# Fitting a nanobody to CheD, one substitution at a time

How does a binder grip a surface where greasy and charged side chains lie side by side? It has to cover the first kind without stranding the second away from water or a polar partner. That is the problem at this site on the probable chemoreceptor glutamine deamidase CheD from Rheinheimera, built from strands, loops and part of a helix. Our binder is a 118-residue nanobody.

Target sequence: MVRPVAPPHVIDMFLQPGEWLIADRDCRIRTLLGSCVSFTCWHAAARIGGMTHFLLPAASAAATELAPGRYADSGLSAMLSDLEKLGLKKNQLQVKIFGGACMFSGKIAQTRQIGQQNIAAARQLIVHHGLNCVAEHVGGFHHRNLIFEVWSGQVWLKQVKND

Starting nanobody: QVQLVEYGGGSVQAGGYLRLSCVASGSSISTYIMGWYRQAPGKERELVASISIDGSTNYADSVKGRFTISRDNAKNTVYLQMNSLKPEDTAVYYCAARGRRIPVIKYWGQGTQVTVSS

In silico complex, binder last:
Amino acid sequence: MVRPVAPPHVIDMFLQPGEWLIADRDCRIRTLLGSCVSFTCWHAAARIGGMTHFLLPAASAAATELAPGRYADSGLSAMLSDLEKLGLKKNQLQVKIFGGACMFSGKIAQTRQIGQQNIAAARQLIVHHGLNCVAEHVGGFHHRNLIFEVWSGQVWLKQVKND
Amino acid sequence: QVQLVEYGGGSVQAGGYLRLSCVASGSSISTYIMGWYRQAPGKERELVASISIDGSTNYADSVKGRFTISRDNAKNTVYLQMNSLKPEDTAVYYCAARGRRIPVIKYWGQGTQVTVSS
Repeated sequence: MVRPVAPPHVIDMFLQPGEWLIADRDCRIRTLLGSCVSFTCWHAAARIGGMTHFLLPAASAAATELAPGRYADSGLSAMLSDLEKLGLKKNQLQVKIFGGACMFSGKIAQTRQIGQQNIAAARQLIVHHGLNCVAEHVGGFHHRNLIFEVWSGQVWLKQVKND
Repeated sequence: QVQLVEYGGGSVQAGGYLRLSCVASGSSISTYIMGWYRQAPGKERELVASISIDGSTNYADSVKGRFTISRDNAKNTVYLQMNSLKPEDTAVYYCAARGRRIPVIKYWGQGTQVTVSS
């Protein structure tokens, strides 16, 4: 089989900014990224995956307590912890990074590089956790509509205009 | 923590109907995505119907229009109404629960046999 077949019934989920989800092979996770960044984590043997949608590189302790998924470090750490509780170790995951577009132009884009800051944070966290990052699709100037098919580990994307 | 027990299986003629129930104990199912799976001899277990926390339902194409999933959170019970049964619906039917943030199946029922004779 060249490509895993979709299950006969797919449970569709939408990942909001600041959330993370872990799902099994009957699930598909969608999200829309601008300057935000998502990690996808996929365990091939178990066909279980995780997805984050973080907005900012870092937070104060108080902000982290209220909304840990909004921040790169705390969001990734929370998702990895949930995967570990399922018996899925970090070194068994295929990781991908998406997003980090620049949503502004001109002088504002040069002074507010949130997308690039998020990409840098994500790459640093990949190294910090020793994760196997197998792909990136980051930067640019357009939103990304992502679809993570947990049965196959594939992530489909379509870049859309910023309007 | 949550235990799921299926009831209502049995043998029926093609064109007949059955209603399965999945009674949960231990904790409320109100925060779980509930699903019915089936496994025919020699086949993999497949999801045939699901009902989300908000009540939204989805079905496999092979059962659309014939099967209806519903939930009664007050009775901690999920139902599968199966109408216009066909021999290919013969399988063991399992109830399953997924959490909200970790929608990986957390609890399975023990299963109930449904046999549809031609």

However believable they look, all the structures and binding effects here are computed, not measured. Numbering runs sequentially along each chain and follows no antibody scheme.

In the starting model, the nanobody's CDR3 loop lies along target strand residues W20 to A23 and reaches the acidic loop residues D24 and D26. CDR2 and the framework meet target P8, H9 and I11. Each round makes one substitution in the current lead, the best design so far.

## Round 1: I105H

Problem: Binder I105, in CDR3, hydrogen-bonds through its backbone to target D24. Is predicted binding preserved, improved, or reduced following I105H?

Solution: Greatly reduced, so I105 stays. The variant has no reliable pose from which to read contacts. Histidine offers the same backbone, which suggests that the side chain matters too.

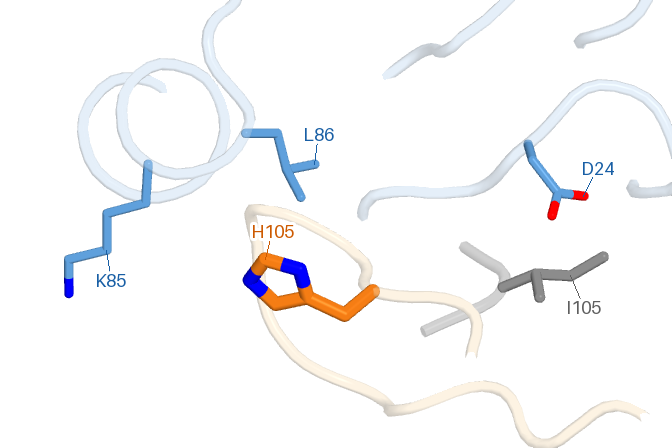
I105H laid onto the earlier design's pose, with the old side chain gray, the new one orange, and target D24, K85 and L86 blue. In every panel, a dashed line is a polar contact in that particular model; the text follows the consensus of the predictions, so the two can differ.

## Round 2: V104L

Problem: Binder V104, in CDR3, nestles against target I22, A23, D24 and I48. Claim: the V104L variant is a better predicted binder than the current lead. Agree or disagree?

Solution: Disagree; it is predicted to bind worse and is dropped. Its placement on CheD is uncertain. Leucine is also hydrophobic but reaches farther and branches differently, so shape may be the difficulty.

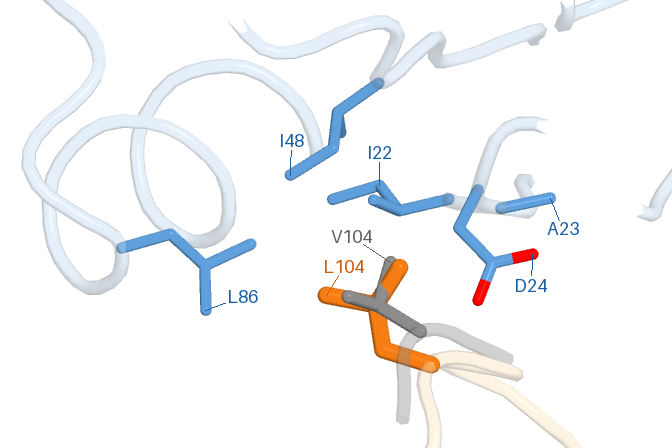
V104L among target I22, A23, D24, I48 and L86.

## Round 3: V104W

Problem: V104W puts an aromatic side chain where the binder's valine meets target I22, A23, D24 and I48. Before it goes on the order sheet, does it hurt binding?

Solution: Yes, predicted binding suffers badly, and valine stays. No trustworthy complex emerges. Tryptophan offers more nonpolar surface, but there is probably no room to bury it.

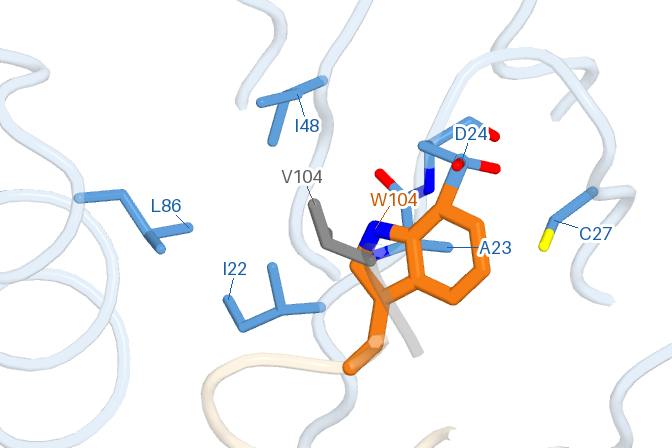
V104W with target I22, A23, D24, C27, I48 and L86.

## Round 4: R100M

Problem: Binder R100, in CDR3, only grazes target L21. Would R100M hurt how this nanobody sticks to CheD?

Solution: Yes, it is predicted to hurt a great deal, and the lead is unchanged. The variant cannot be placed with confidence, and the old contact is too slight to explain the loss. Methionine removes a positive charge, which may matter on a surface with several acidic residues.

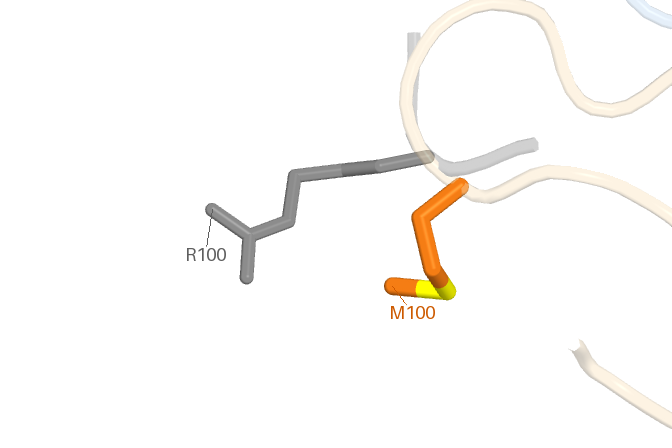
R100M, with no target residue near enough to draw.

## Round 5: S50L

Problem: Binder S50, in CDR2, hydrogen-bonds to target H9 and rests against I11. Does S50L preserve, improve, or reduce predicted binding?

Solution: It reduces it sharply, so serine stays. The model settles on no dependable arrangement. Leucine removes the hydrogen-bonding hydroxyl and adds bulk, and either could be responsible.

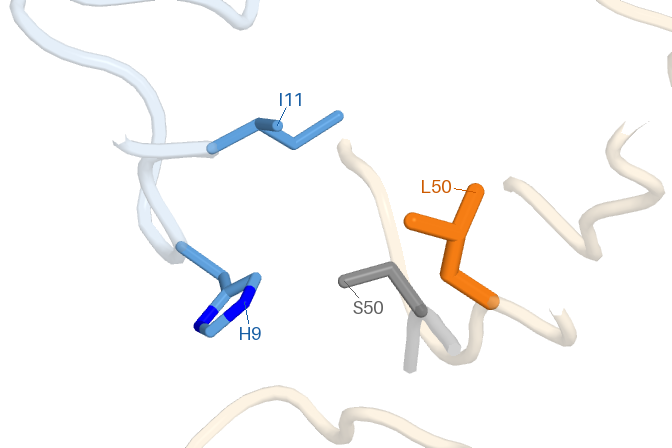
S50L beside target H9 and I11.

## Round 6: S50G

Problem: S50G removes the binder side chain that meets target H9 and I11. Claim: this variant is expected to outbind the current lead. Agree or disagree?

Solution: Disagree; predicted binding is far worse, and glycine is set aside. Again the pose is unresolved. Glycine cannot crowd anything, so the missing hydroxyl is the simplest explanation shared with leucine, though added flexibility could contribute.

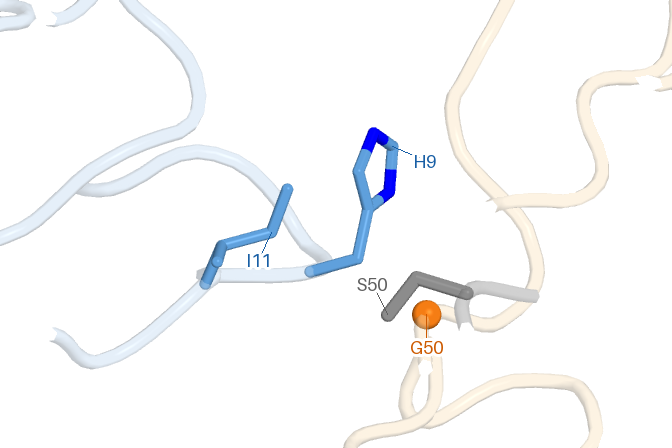
S50G beside target H9 and I11.

## Round 7: I105V

Problem: I105V trims one carbon from the binder residue whose backbone bonds to target D24. Before we order it, does it hurt binding?

Solution: No, it is predicted to help greatly, and I105V joins the current lead. V105 makes the same backbone hydrogen bond, so the contacts do not explain the gain. Given the histidine result, a compact nonpolar side chain may best support this end of CDR3.

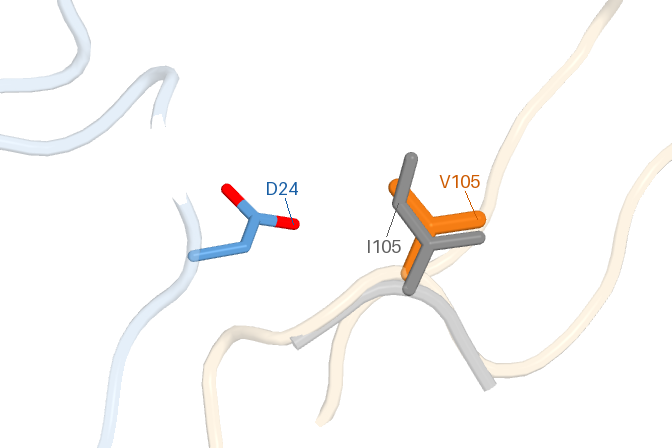
I105V next to target D24.

## Round 8: Y59V

Problem: Binder Y59, in CDR2, has only glancing contact with target H9. Would Y59V weaken the nanobody's hold?

Solution: No, it is predicted to help, and the current lead now carries Y59V and I105V. V59 also just brushes H9. Elsewhere, binder E44 loses a salt bridge to target R25, and binder N58 loses a backbone hydrogen bond to H9. These changes leave the improvement unexplained.

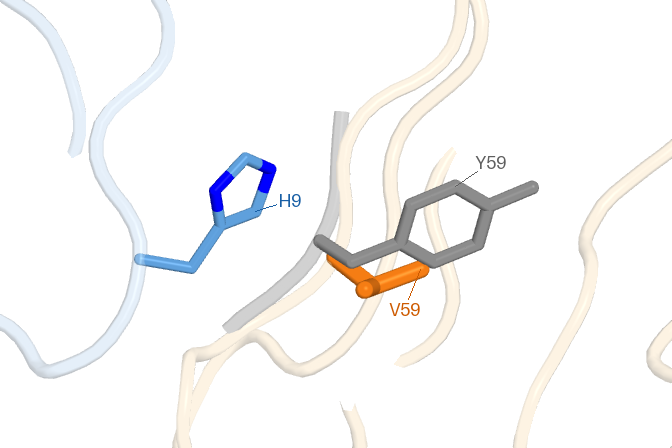
Y59V near target H9.

## Round 9: R98K

Problem: Binder R98, in CDR3, lies against target I11 and forms salt bridges with D24 and D26. Is predicted binding preserved, improved, or reduced following R98K?

Solution: Greatly reduced, so arginine stays. Yet K98 keeps those contacts, while binder E44 gains a salt bridge to target R47 and binder R45 a backbone hydrogen bond to target R25. The contacts alone do not account for the loss. Arginine's broad, flat guanidinium group may span the aspartates better than lysine's single amine.

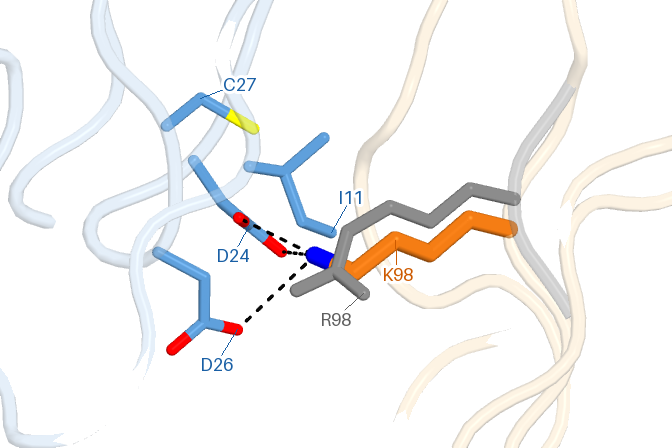
R98K with target I11, D24, D26 and C27.

## Round 10: I33L

Problem: Binder I33, in CDR1, skims target I11 and M13. Claim: I33L improves on the current lead's predicted binding. Agree or disagree?

Solution: Disagree; the prediction is about equal, and I33 stays. L33 now packs against target I11, and binder R45 gains a backbone hydrogen bond to target R25. This peripheral position seems to accept either isomer.

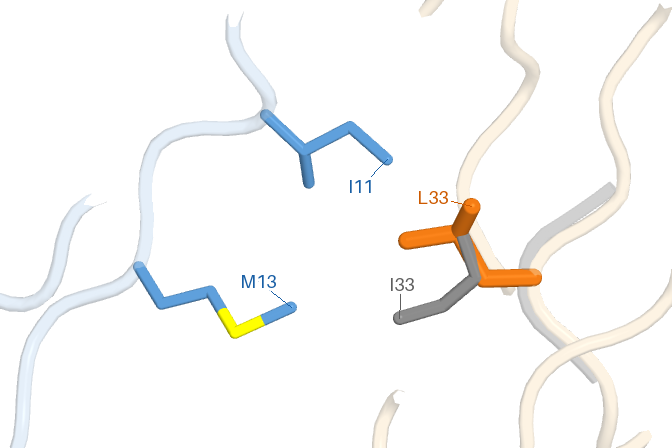
I33L near target I11 and M13.

## Round 11: V104H

Problem: V104H replaces the binder valine lying against target I22, A23, D24 and I48 with histidine. Before it goes on the order sheet, does it hurt binding?

Solution: Yes, predicted binding suffers severely, and the lead stands. No credible pose is found. Like leucine and tryptophan, histidine is larger than valine, and its polar ring probably suits these mostly nonpolar neighbours poorly.

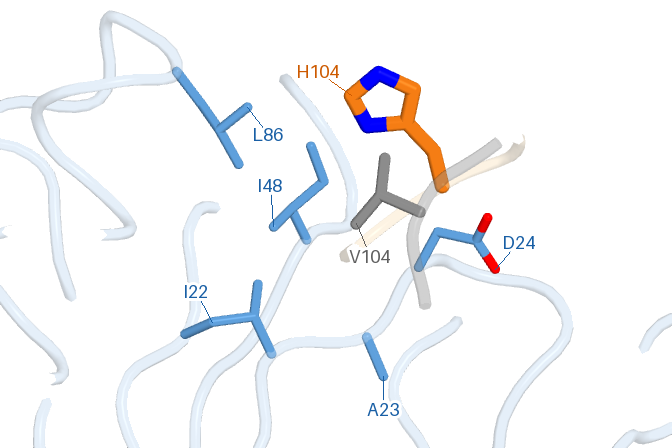
V104H among target I22, A23, D24, I48 and L86.

## Round 12: R100K

Problem: In the current lead, binder R100 lightly brushes target E19 and L21. Would R100K hurt how the nanobody sticks?

Solution: No, the prediction shows no real effect, and arginine stays. K100 makes only faint contact with L21. Since lysine is tolerated where methionine is not, positive charge looks like the useful property.

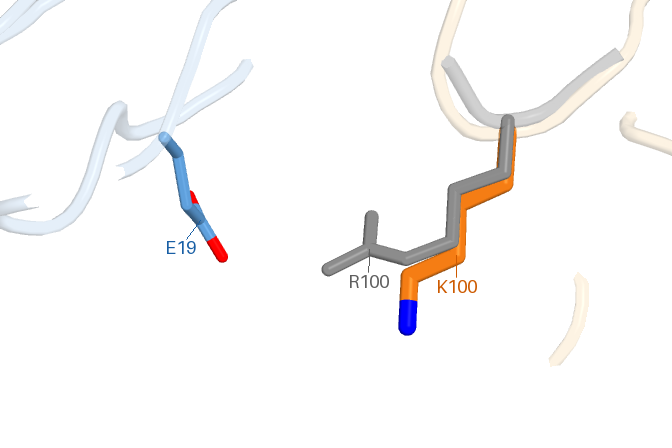
R100K near target E19.

## Round 13: P103A

Problem: Binder P103, in CDR3, sits against target M13, I22 and A23 and shares a backbone-to-backbone hydrogen bond with D24. Does P103A preserve, improve, or reduce predicted binding?

Solution: It improves it, and P103A joins the current lead. A103 keeps the M13, A23 and D24 contacts and adds a backbone-to-backbone hydrogen bond with I22, although neither it nor binder V104 now packs against I22. Alanine has the amide hydrogen that proline lacks, which likely lets CDR3 pair more fully with the target strand.

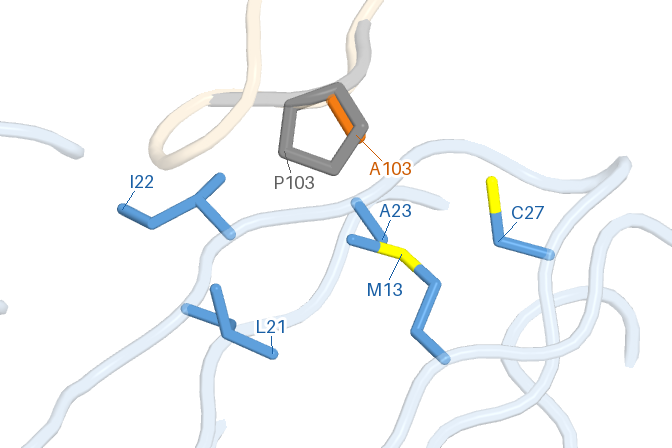
P103A with target M13, L21, I22, A23 and C27.

## Round 14: R100K

Problem: With A103 in place, binder R100 forms a salt bridge with target E19. Claim: R100K now gives a better predicted binder than the current lead. Agree or disagree?

Solution: Disagree; predicted binding is about equal, so R100 remains. K100 loses the bridge and merely grazes target M13 and L21. The charge seems to count for more than this particular pairing.

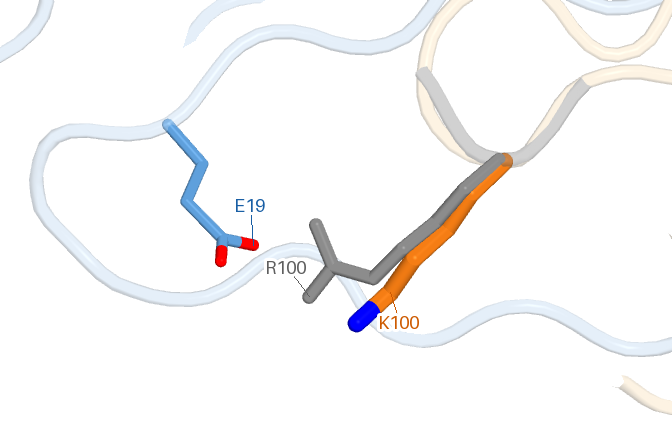
R100K in the A103 design, near target E19.

## Round 15: R101K

Problem: Binder R101, in CDR3, leans on target W20, hydrogen-bonds to its backbone, and pairs backbone to backbone with I22. Before we order R101K, does it hurt binding?

Solution: No, it is predicted to be essentially neutral, and the lead is unchanged. K101 loses the hydrogen bond to W20 but keeps the packing and the I22 pairing, which are probably the more important contacts.

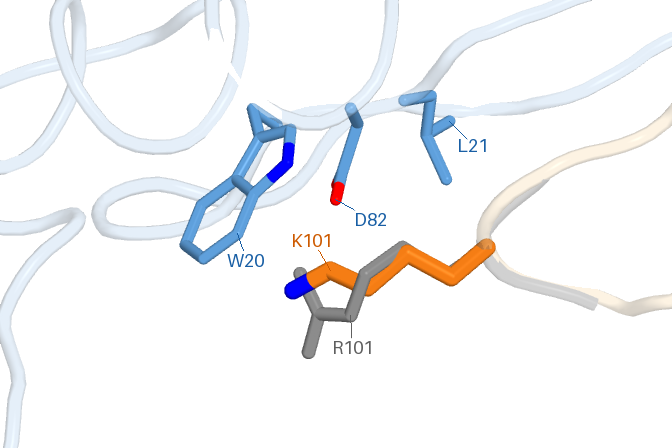
R101K with target W20, L21 and D82.

## Round 16: S50R

Problem: Binder S50 still hydrogen-bonds to target H9 and touches I11. Would S50R hurt how the nanobody sticks?

Solution: Yes, it is predicted to hurt, so serine stays. R50 packs against H9 and I11 but loses the hydrogen bond. Binder R45 gains a backbone hydrogen bond to target R25, and binder R101 a salt bridge to target D82. These apparently cannot make up for the small hydroxyl, which leucine and glycine also lack.

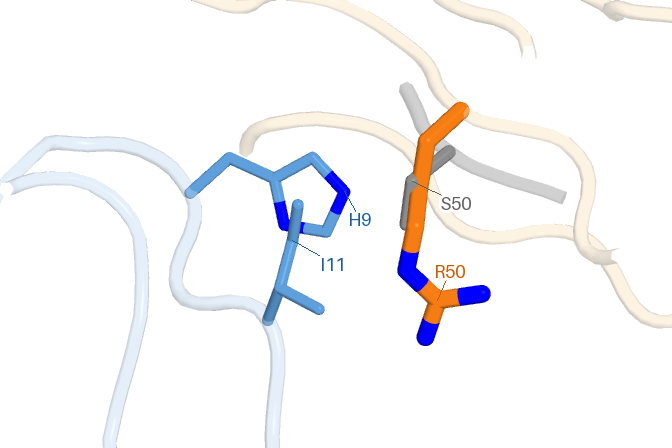
S50R beside target H9 and I11.

## The design with Y59V, P103A and I105V

The best design overall carries Y59V, P103A and I105V. It is predicted to bind far better than the starting nanobody, and its interface is modelled with confidence.

Final sequence: QVQLVEYGGGSVQAGGYLRLSCVASGSSISTYIMGWYRQAPGKERELVASISIDGSTNVADSVKGRFTISRDNAKNTVYLQMNSLKPEDTAVYYCAARGRRIAVVKYWGQGTQVTVSS

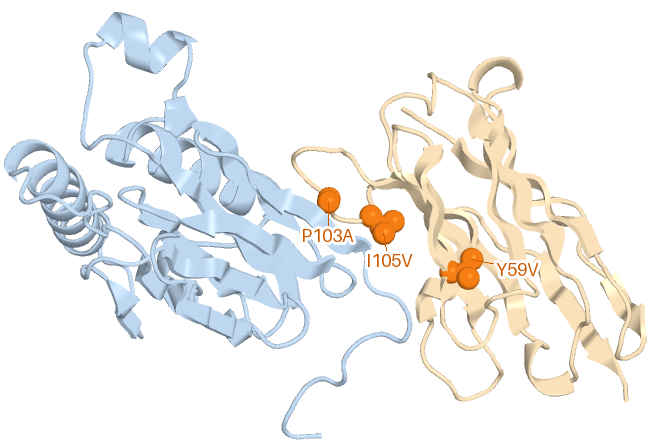
The whole final complex, with CheD pale blue, the nanobody pale orange, and the Y59V, P103A and I105V side chains as orange spheres.

## What CheD asks of a binder

The predictions favor a CDR3 whose backbone pairs with target I22 and D24. Alanine serves this better than proline at binder position 103, and compact valines are preferred at 104 and 105. Valine is also favored over tyrosine at 59, for reasons the contacts do not reveal.

They also favor positive charge facing the target's acidic residues. Binder position 98 calls for arginine against target D24 and D26, whereas 100 and 101 accept lysine too. Outside CDR3, serine suits position 50, bonding to target H9. Binder Y37 and L47 add contacts around target D26, though no round tests them.

The changes to avoid, by these predictions, are extra bulk at 104, histidine at 105, lysine at 98, loss of the charge at 100 and loss of the hydroxyl at 50.